The target is large ribosomal subunit protein uL22c.

Target sequence: MGNVIKSQVGAQALGKNVRVSVTKMQRIIDRIRNCSYEEALVLLEFMPYRACYPVSQLVLSAAANASNNLGLNKSDLFVSKAWVDNSKYLRRFRPRAQGRGYPIKKPTCKVTIQLSSKSIEK

Starting nanobody, numbered sequentially along its chain: EVQLVESGGGVVQPGGSLRLSCAASGFTFRRLGWYWYRQAAGIERELIASITANGYLLYVDSVKGRFTISRDNSENTMYLQMNSLRAEDTGLYYCARYELDPSTTTYRDLRYKKYWGQGTLVTVSS

Structure prediction before any mutation:
Amino acid sequence: MGNVIKSQVGAQALGKNVRVSVTKMQRIIDRIRNCSYEEALVLLEFMPYRACYPVSQLVLSAAANASNNLGLNKSDLFVSKAWVDNSKYLRRFRPRAQGRGYPIKKPTCKVTIQLSSKSIEK
Amino acid sequence: EVQLVESGGGVVQPGGSLRLSCAASGFTFRRLGWYWYRQAAGIERELIASITANGYLLYVDSVKGRFTISRDNSENTMYLQMNSLRAEDTGLYYCARYELDPSTTTYRDLRYKKYWGQGTLVTVSS
């Protein structure tokens, strides 16, 4: 039984196939790491990147998971972990006559946001 | 002087509707998004909905599909249309808005001040 030996303190939300490069997403999540729930949402609104909107949705989802599943107060939450993984390219064909085209590969990423409670940590 | 004033609260039966308004005045610098919070007795204020300056809408799951945030064209008034109200929606509803501090030059040195209204009471009871 090689299951997780330590329980996670926080709650996560995962965004698959977010249409932004890993490099651009990394800039966003680096800025919100260690921010409180409220601060993260404000920063995501202010930052000049289109991908901030899907990240805001993940932050809301992780906060809901923390509240619903762990009973944590949303006001005590902060972004404890945030990371980006590569995702598969979205396969696209450029339209041309007769529906034939050549593949266009567009970068996507997977984003994980974890919110943890400050007040529980001792 | 910045002022946010909520209105439209009241007593309503479960399943009913209310429309809240938040009137803003006195901002002198760039304003960011609008936020609705609610506070039930004995619980901390929680964010329930927002509309960003660019018009993106964010809702927490407990209100999604039932509440709609909007704003007027002048951006001096924000609204919260609340449908299918439940007893757990009872509480004080606050609007909030952020004003960017004039000293901010980039998002790396973001400085801002948050303003709150005084709240409007919503009671859902049979």

Every structure and binding outcome here is a computed prediction, and none is a measurement.

Can the Y107->F/L110->Y variant out-bind the starting design, our first running best?

Prediction: No, it falls short. In the starting design, both CDR3 residues lie against target F46. Binder Y107 also covers target M47, P48 and Y49 and hydrogen-bonds to Y49, while binder L110 nestles against target V42 and L43. The variant cannot be placed reliably on the target. The missing hydroxyl at 107 or the extra bulk at 110 could be responsible, but this trial cannot separate them.

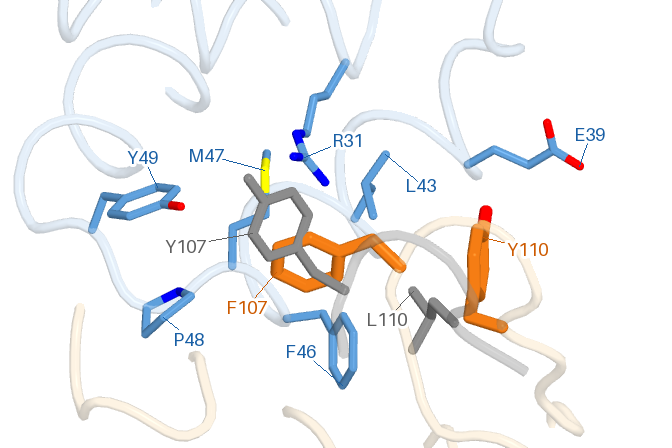
Y107->F/L110->Y near target L43, F46, P48 and Y49, with old side chains in gray, new ones in orange and target residues in blue. Dashes in these pictures mark polar contacts in a single prediction; the text counts only contacts that most of the models share.

If the running best acquires L32->H, which way does binding move?

Prediction: Downward, most likely, and by a lot. Binder L32, in CDR1, only grazes target V42, E45 and F46, yet with histidine there the model finds no convincing binding arrangement. A polar ring may be a poor substitute for leucine beside this partly hydrophobic surface.

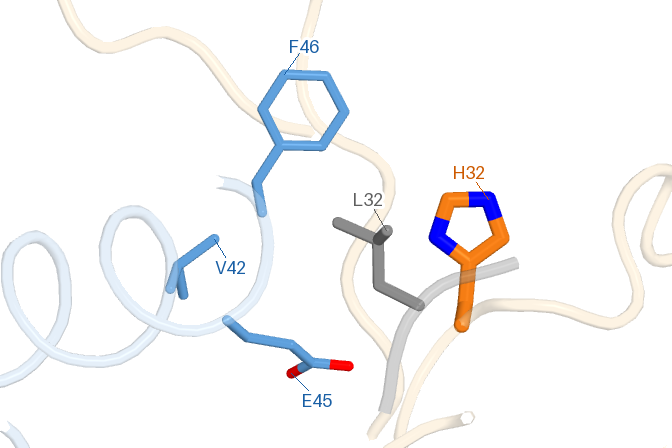
L32->H, overlaid on the earlier design's pose, beside target V42, E45 and F46.

Does binding survive L32->R intact?

Prediction: No, it weakens. Arginine might seem a natural partner for nearby target E45, but the variant's position on the target is uncertain. Leucine's light touch on target V42 and F46, or its role in shaping CDR1, may matter more than an added positive charge.

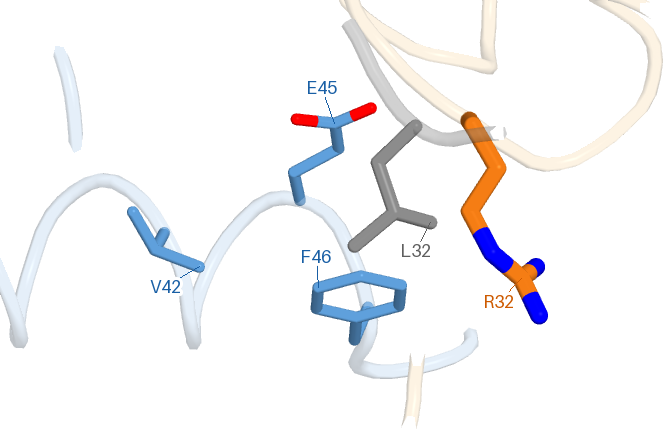
L32->R with target V42, E45 and F46.

Does R108->E damage binding to the target?

Prediction: It doesn't; binding is about the same. This CDR3 position just brushes target R31, whether it holds arginine or glutamate. Reversing the charge could in principle turn repulsion into attraction, but no salt bridge appears, and the contact is probably too marginal to matter. The running best keeps R108.

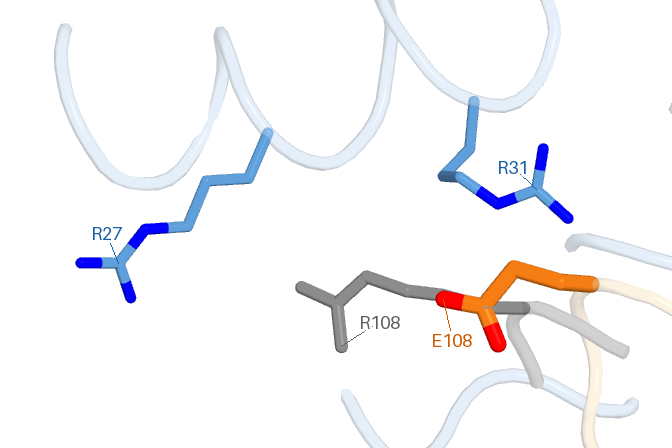
R108->E with target R27 and R31.

Is the T52->N variant a stronger binder than the running best?

Prediction: No, roughly equivalent. Binder T52, in CDR2, rests against target E45, and asparagine does likewise. Both side chains are small, polar and neutral, so the glutamate presumably sees little difference. The starting design remains the running best.

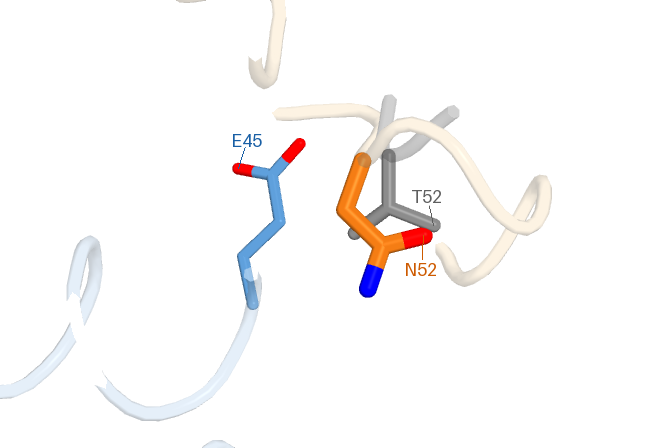
T52->N beside target E45.

Can the R30->H/L100->D variant out-bind the running best?

Prediction: No, it falls far short. Binder R30 in CDR1 and L100 in CDR3 both lean on target F46, and the double mutant has no dependable pose. Putting a charged aspartate against an aromatic ring is plausibly costly, because a carboxylate gives up its water reluctantly. The histidine arrives at the same time, though, so neither mutation can take the blame alone.

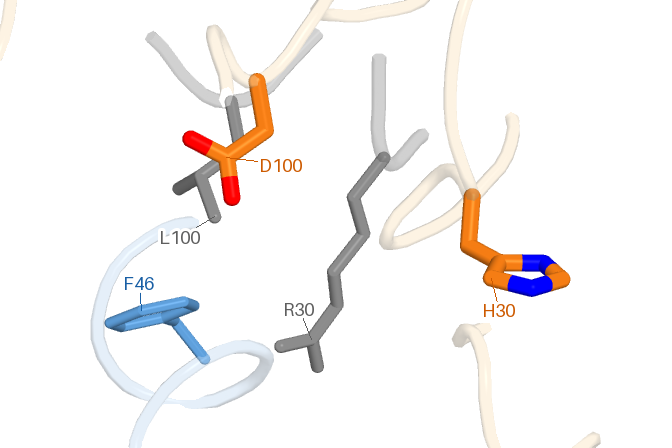
R30->H/L100->D, overlaid on the earlier design's pose, around target F46.

Suppose the running best gains A53->R: where does binding go?

Prediction: Upward, most likely. Binder A53, in CDR2, makes a backbone hydrogen bond to target E45. Arginine keeps that bond and adds packing against the same glutamate. Its positive charge may also suit this acidic neighbor, although no salt bridge is seen. The mutation joins the running best.

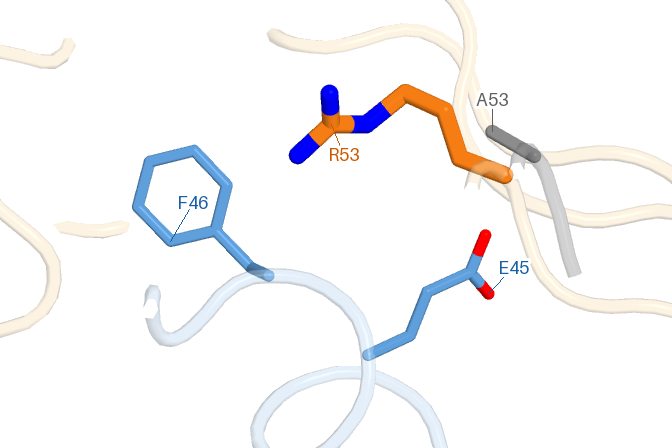
A53->R with target E45 and F46.

Does binding come through G33->E unharmed?

Prediction: No, it weakens sharply. Binder G33, in CDR1, hydrogen-bonds to target E45 through its backbone, and the glutamate variant yields no trustworthy complex. Glycine probably permits a close approach that a side chain would obstruct, and a second negative charge could add repulsion.

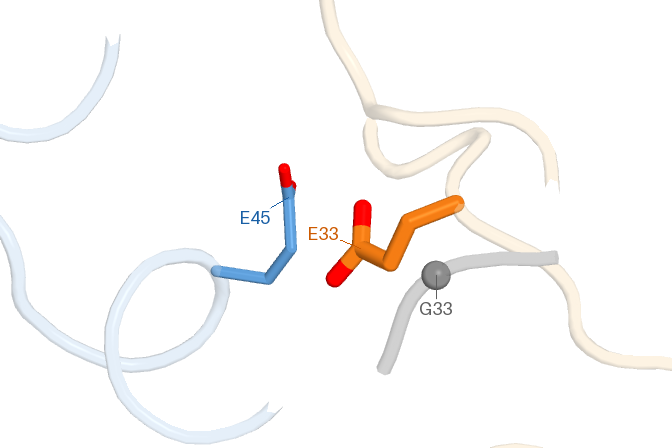
G33->E next to target E45.

Is T52->K harmful to binding?

Prediction: It isn't; binding improves. Lysine preserves threonine's packing against target E45 and adds a salt bridge to it. Since neutral asparagine makes little difference at this CDR2 position, a positive charge with enough reach is the likely source of the gain. The running best now carries K52 and R53.

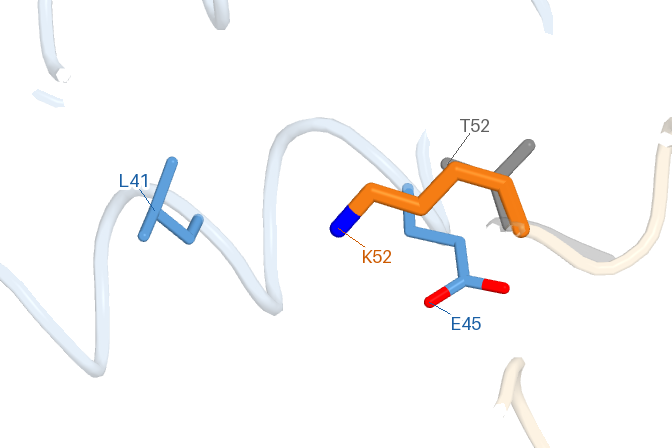
T52->K with target L41 and E45.

Does K52->R/R111->K make a stronger binder than the running best?

Prediction: Yes, stronger. Binder R52 retains the packing and salt bridge with target E45 and adds a hydrogen bond to the backbone of target L41. Arginine's branched tip is well suited to serving two partners at once. Binder position 111, in CDR3, has no lasting contact with the target before or after. The contacts point toward position 52, but no variant separates the mutations, and both carry forward.

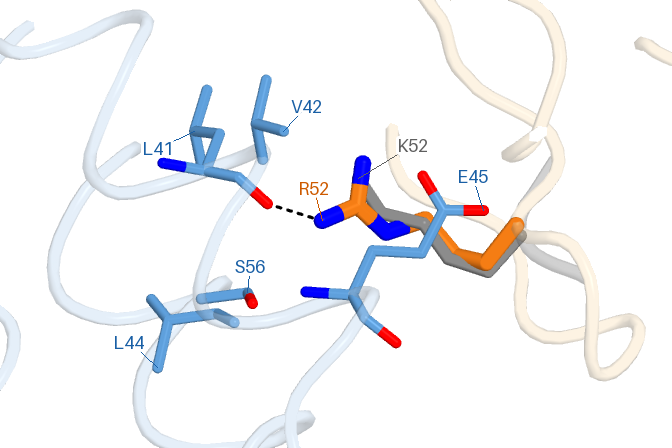
K52->R among target L41, V42, L44, E45 and S56.

Can the L100->V variant bind more tightly than the running best?

Prediction: No, it about ties. Valine is shorter than leucine but still meets target F46 from CDR3, so a smaller hydrophobic side chain appears sufficient. Elsewhere, binder L32 loses its packing against target F46, and binder E46 loses a salt bridge to target K74, with little net effect on predicted binding. L100 stays.

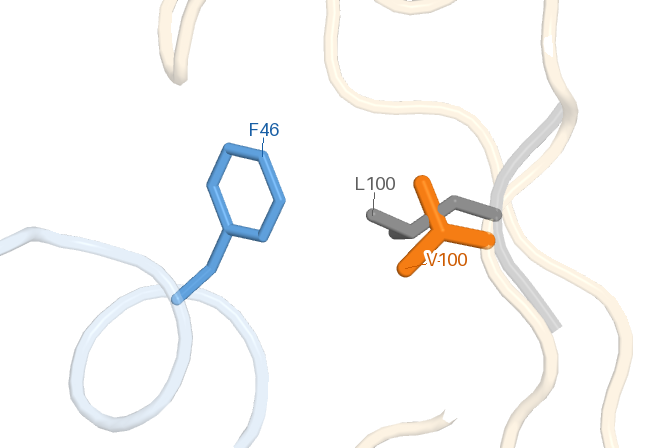
L100->V against target F46.

If Y56->L enters the running best, in which direction does binding shift?

Prediction: Probably nowhere; it stays flat. Binder Y56, in CDR2, lies against target Y53, and leucine maintains the contact. This suggests that nonpolar surface is enough here, with little need for the ring or its hydroxyl. The running best keeps its tyrosine.

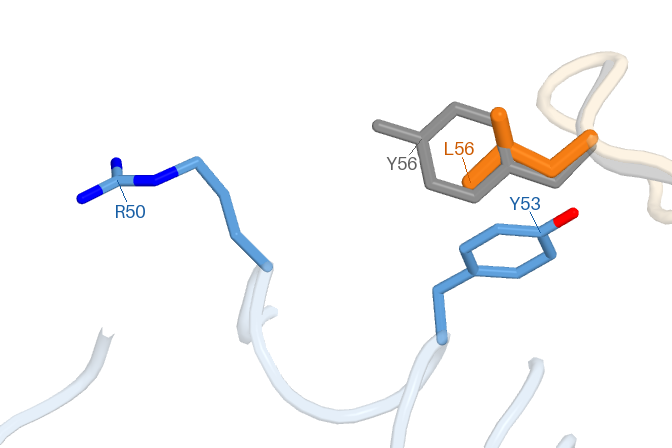
Y56->L with target R50 and Y53.

Does binding hold up under G33->N?

Prediction: No, it drops steeply. In place of glycine's backbone hydrogen bond to target E45, we again have a complex too uncertain to interpret. Asparagine is neutral, so charge repulsion cannot explain both mutations at binder position 33. A lack of room, or a backbone shape that favors glycine, fits them better.

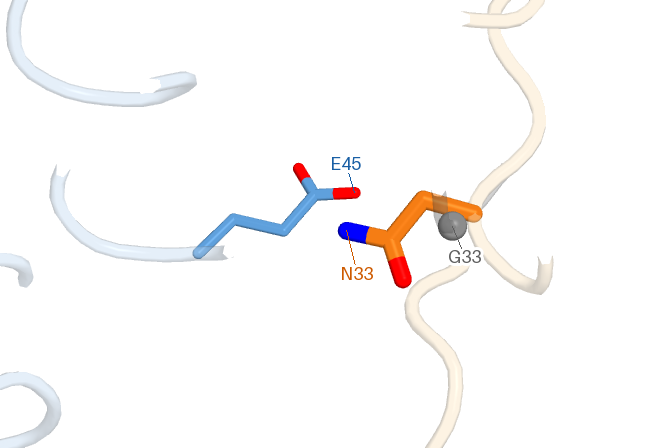
G33->N next to target E45.

Does Y98->M hurt binding to the target?

Prediction: It doesn't; binding holds roughly steady. Binder Y98, in CDR3, hydrogen-bonds to target E38 and presses against both E38 and V42. Methionine keeps only the contact with V42, which suggests that the tyrosine's interactions with the glutamate are dispensable. The mutation is not kept.

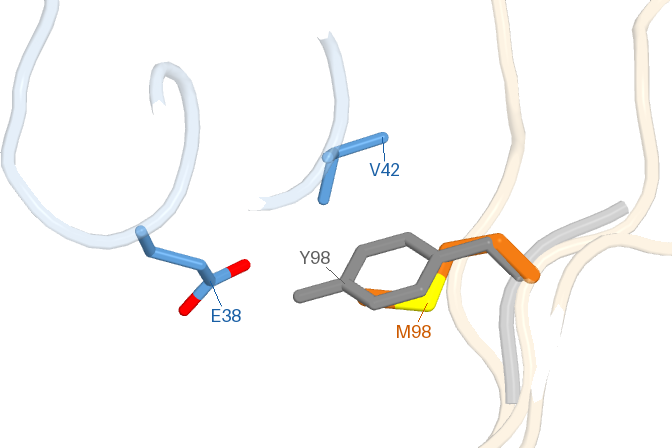
Y98->M with target E38 and V42.

With R52, R53 and K111 now in the binder, is the L32->R variant stronger than the running best?

Prediction: No, weaker. In this background binder L32 sits snugly against target E45 and F46, whereas arginine only skims E45. Binder Y35 also loses its hydrogen bond to target E45, and binder Y98 and Y107 lose their packing against target E38 and Y49, respectively. The long, charged side chain seems to disturb the fit well beyond CDR1, so being near a glutamate is not enough to favor arginine. L32 stays.

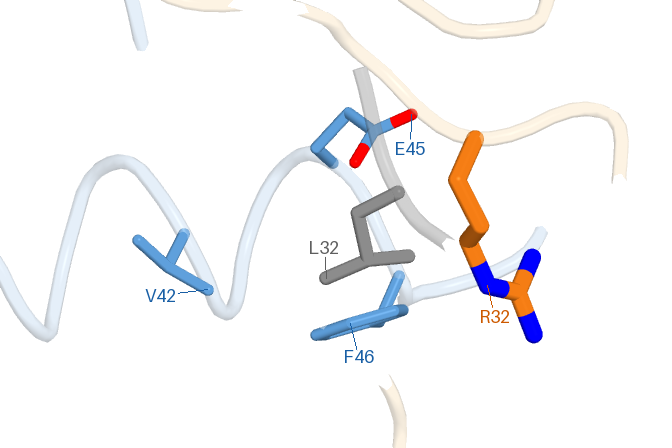
L32->R beside target V42, E45 and F46.

Can the Y98->V variant out-bind the running best?

Prediction: Yes, it can. Valine keeps the contact with target V42 while giving up tyrosine's hydrogen bond and packing with target E38. Binder Y35 also loses its hydrogen bond to target E45. These contacts don't explain the gain, especially as methionine touches the same target residue and only ties. A compact, branched side chain may simply fit the base of CDR3 better. The mutation is kept.

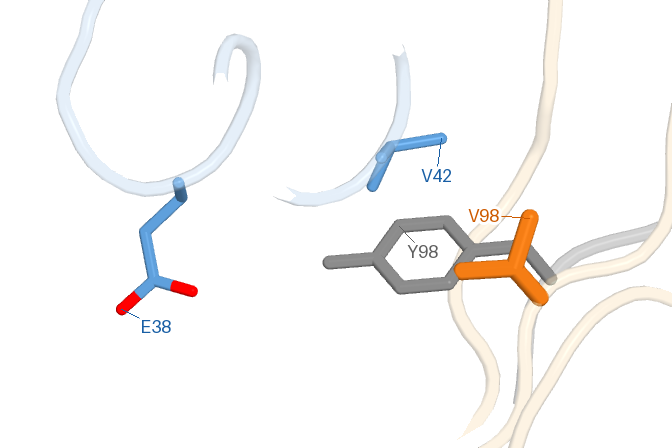
Y98->V with target E38 and V42.

The best design overall combines T52->R/A53->R/Y98->V/R111->K. It is predicted to bind far better than the starting nanobody, and its interface is modelled with confidence.

Final sequence: EVQLVESGGGVVQPGGSLRLSCAASGFTFRRLGWYWYRQAAGIERELIASIRRNGYLLYVDSVKGRFTISRDNSENTMYLQMNSLRAEDTGLYYCARVELDPSTTTYRDLKYKKYWGQGTLVTVSS

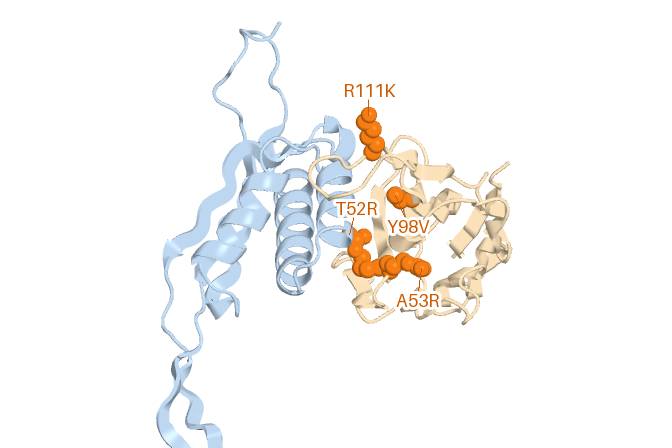
The whole final complex, with the target in pale blue, the binder in pale orange and side chains that differ from the start as orange spheres.

So what does this target want from a binder? Around target E45, the predictions favor backbone hydrogen bonds and well-placed positive charge. Binder G33 and R53 supply the backbone bonds, and position 52 does best with a long basic side chain that forms a salt bridge. Arginine there also reaches the backbone of target L41.

Over target V42, L43 and F46, the predictions favor hydrophobic cover, supplied by binder L32, V98, L100, Y107, L110 and Y112. Valine is the best of the residues tried at 98, and either leucine or valine serves at 100. Binder Y107 extends this cover onto the neighboring target loop and hydrogen-bonds to its Y49. At target Y53, binder L57 provides a backbone hydrogen bond while L58 and a tyrosine or leucine at 56 provide packing.

Polar contacts complete the modelled interface, though no trial tests them: binder Y37 and K114 engage target E38, and the binder's framework residues E44 and E46 meet the target's N73 to S75 stretch.

The predictions disfavor replacing binder G33 or putting histidine or arginine at 32. They also disfavor Y107->F/L110->Y and R30->H/L100->D, each tested only as a pair. Overall, they favor a binder that keeps target F46 in nonpolar company, leaves room for target E45 beside CDR1, and brings positive charge to it from CDR2.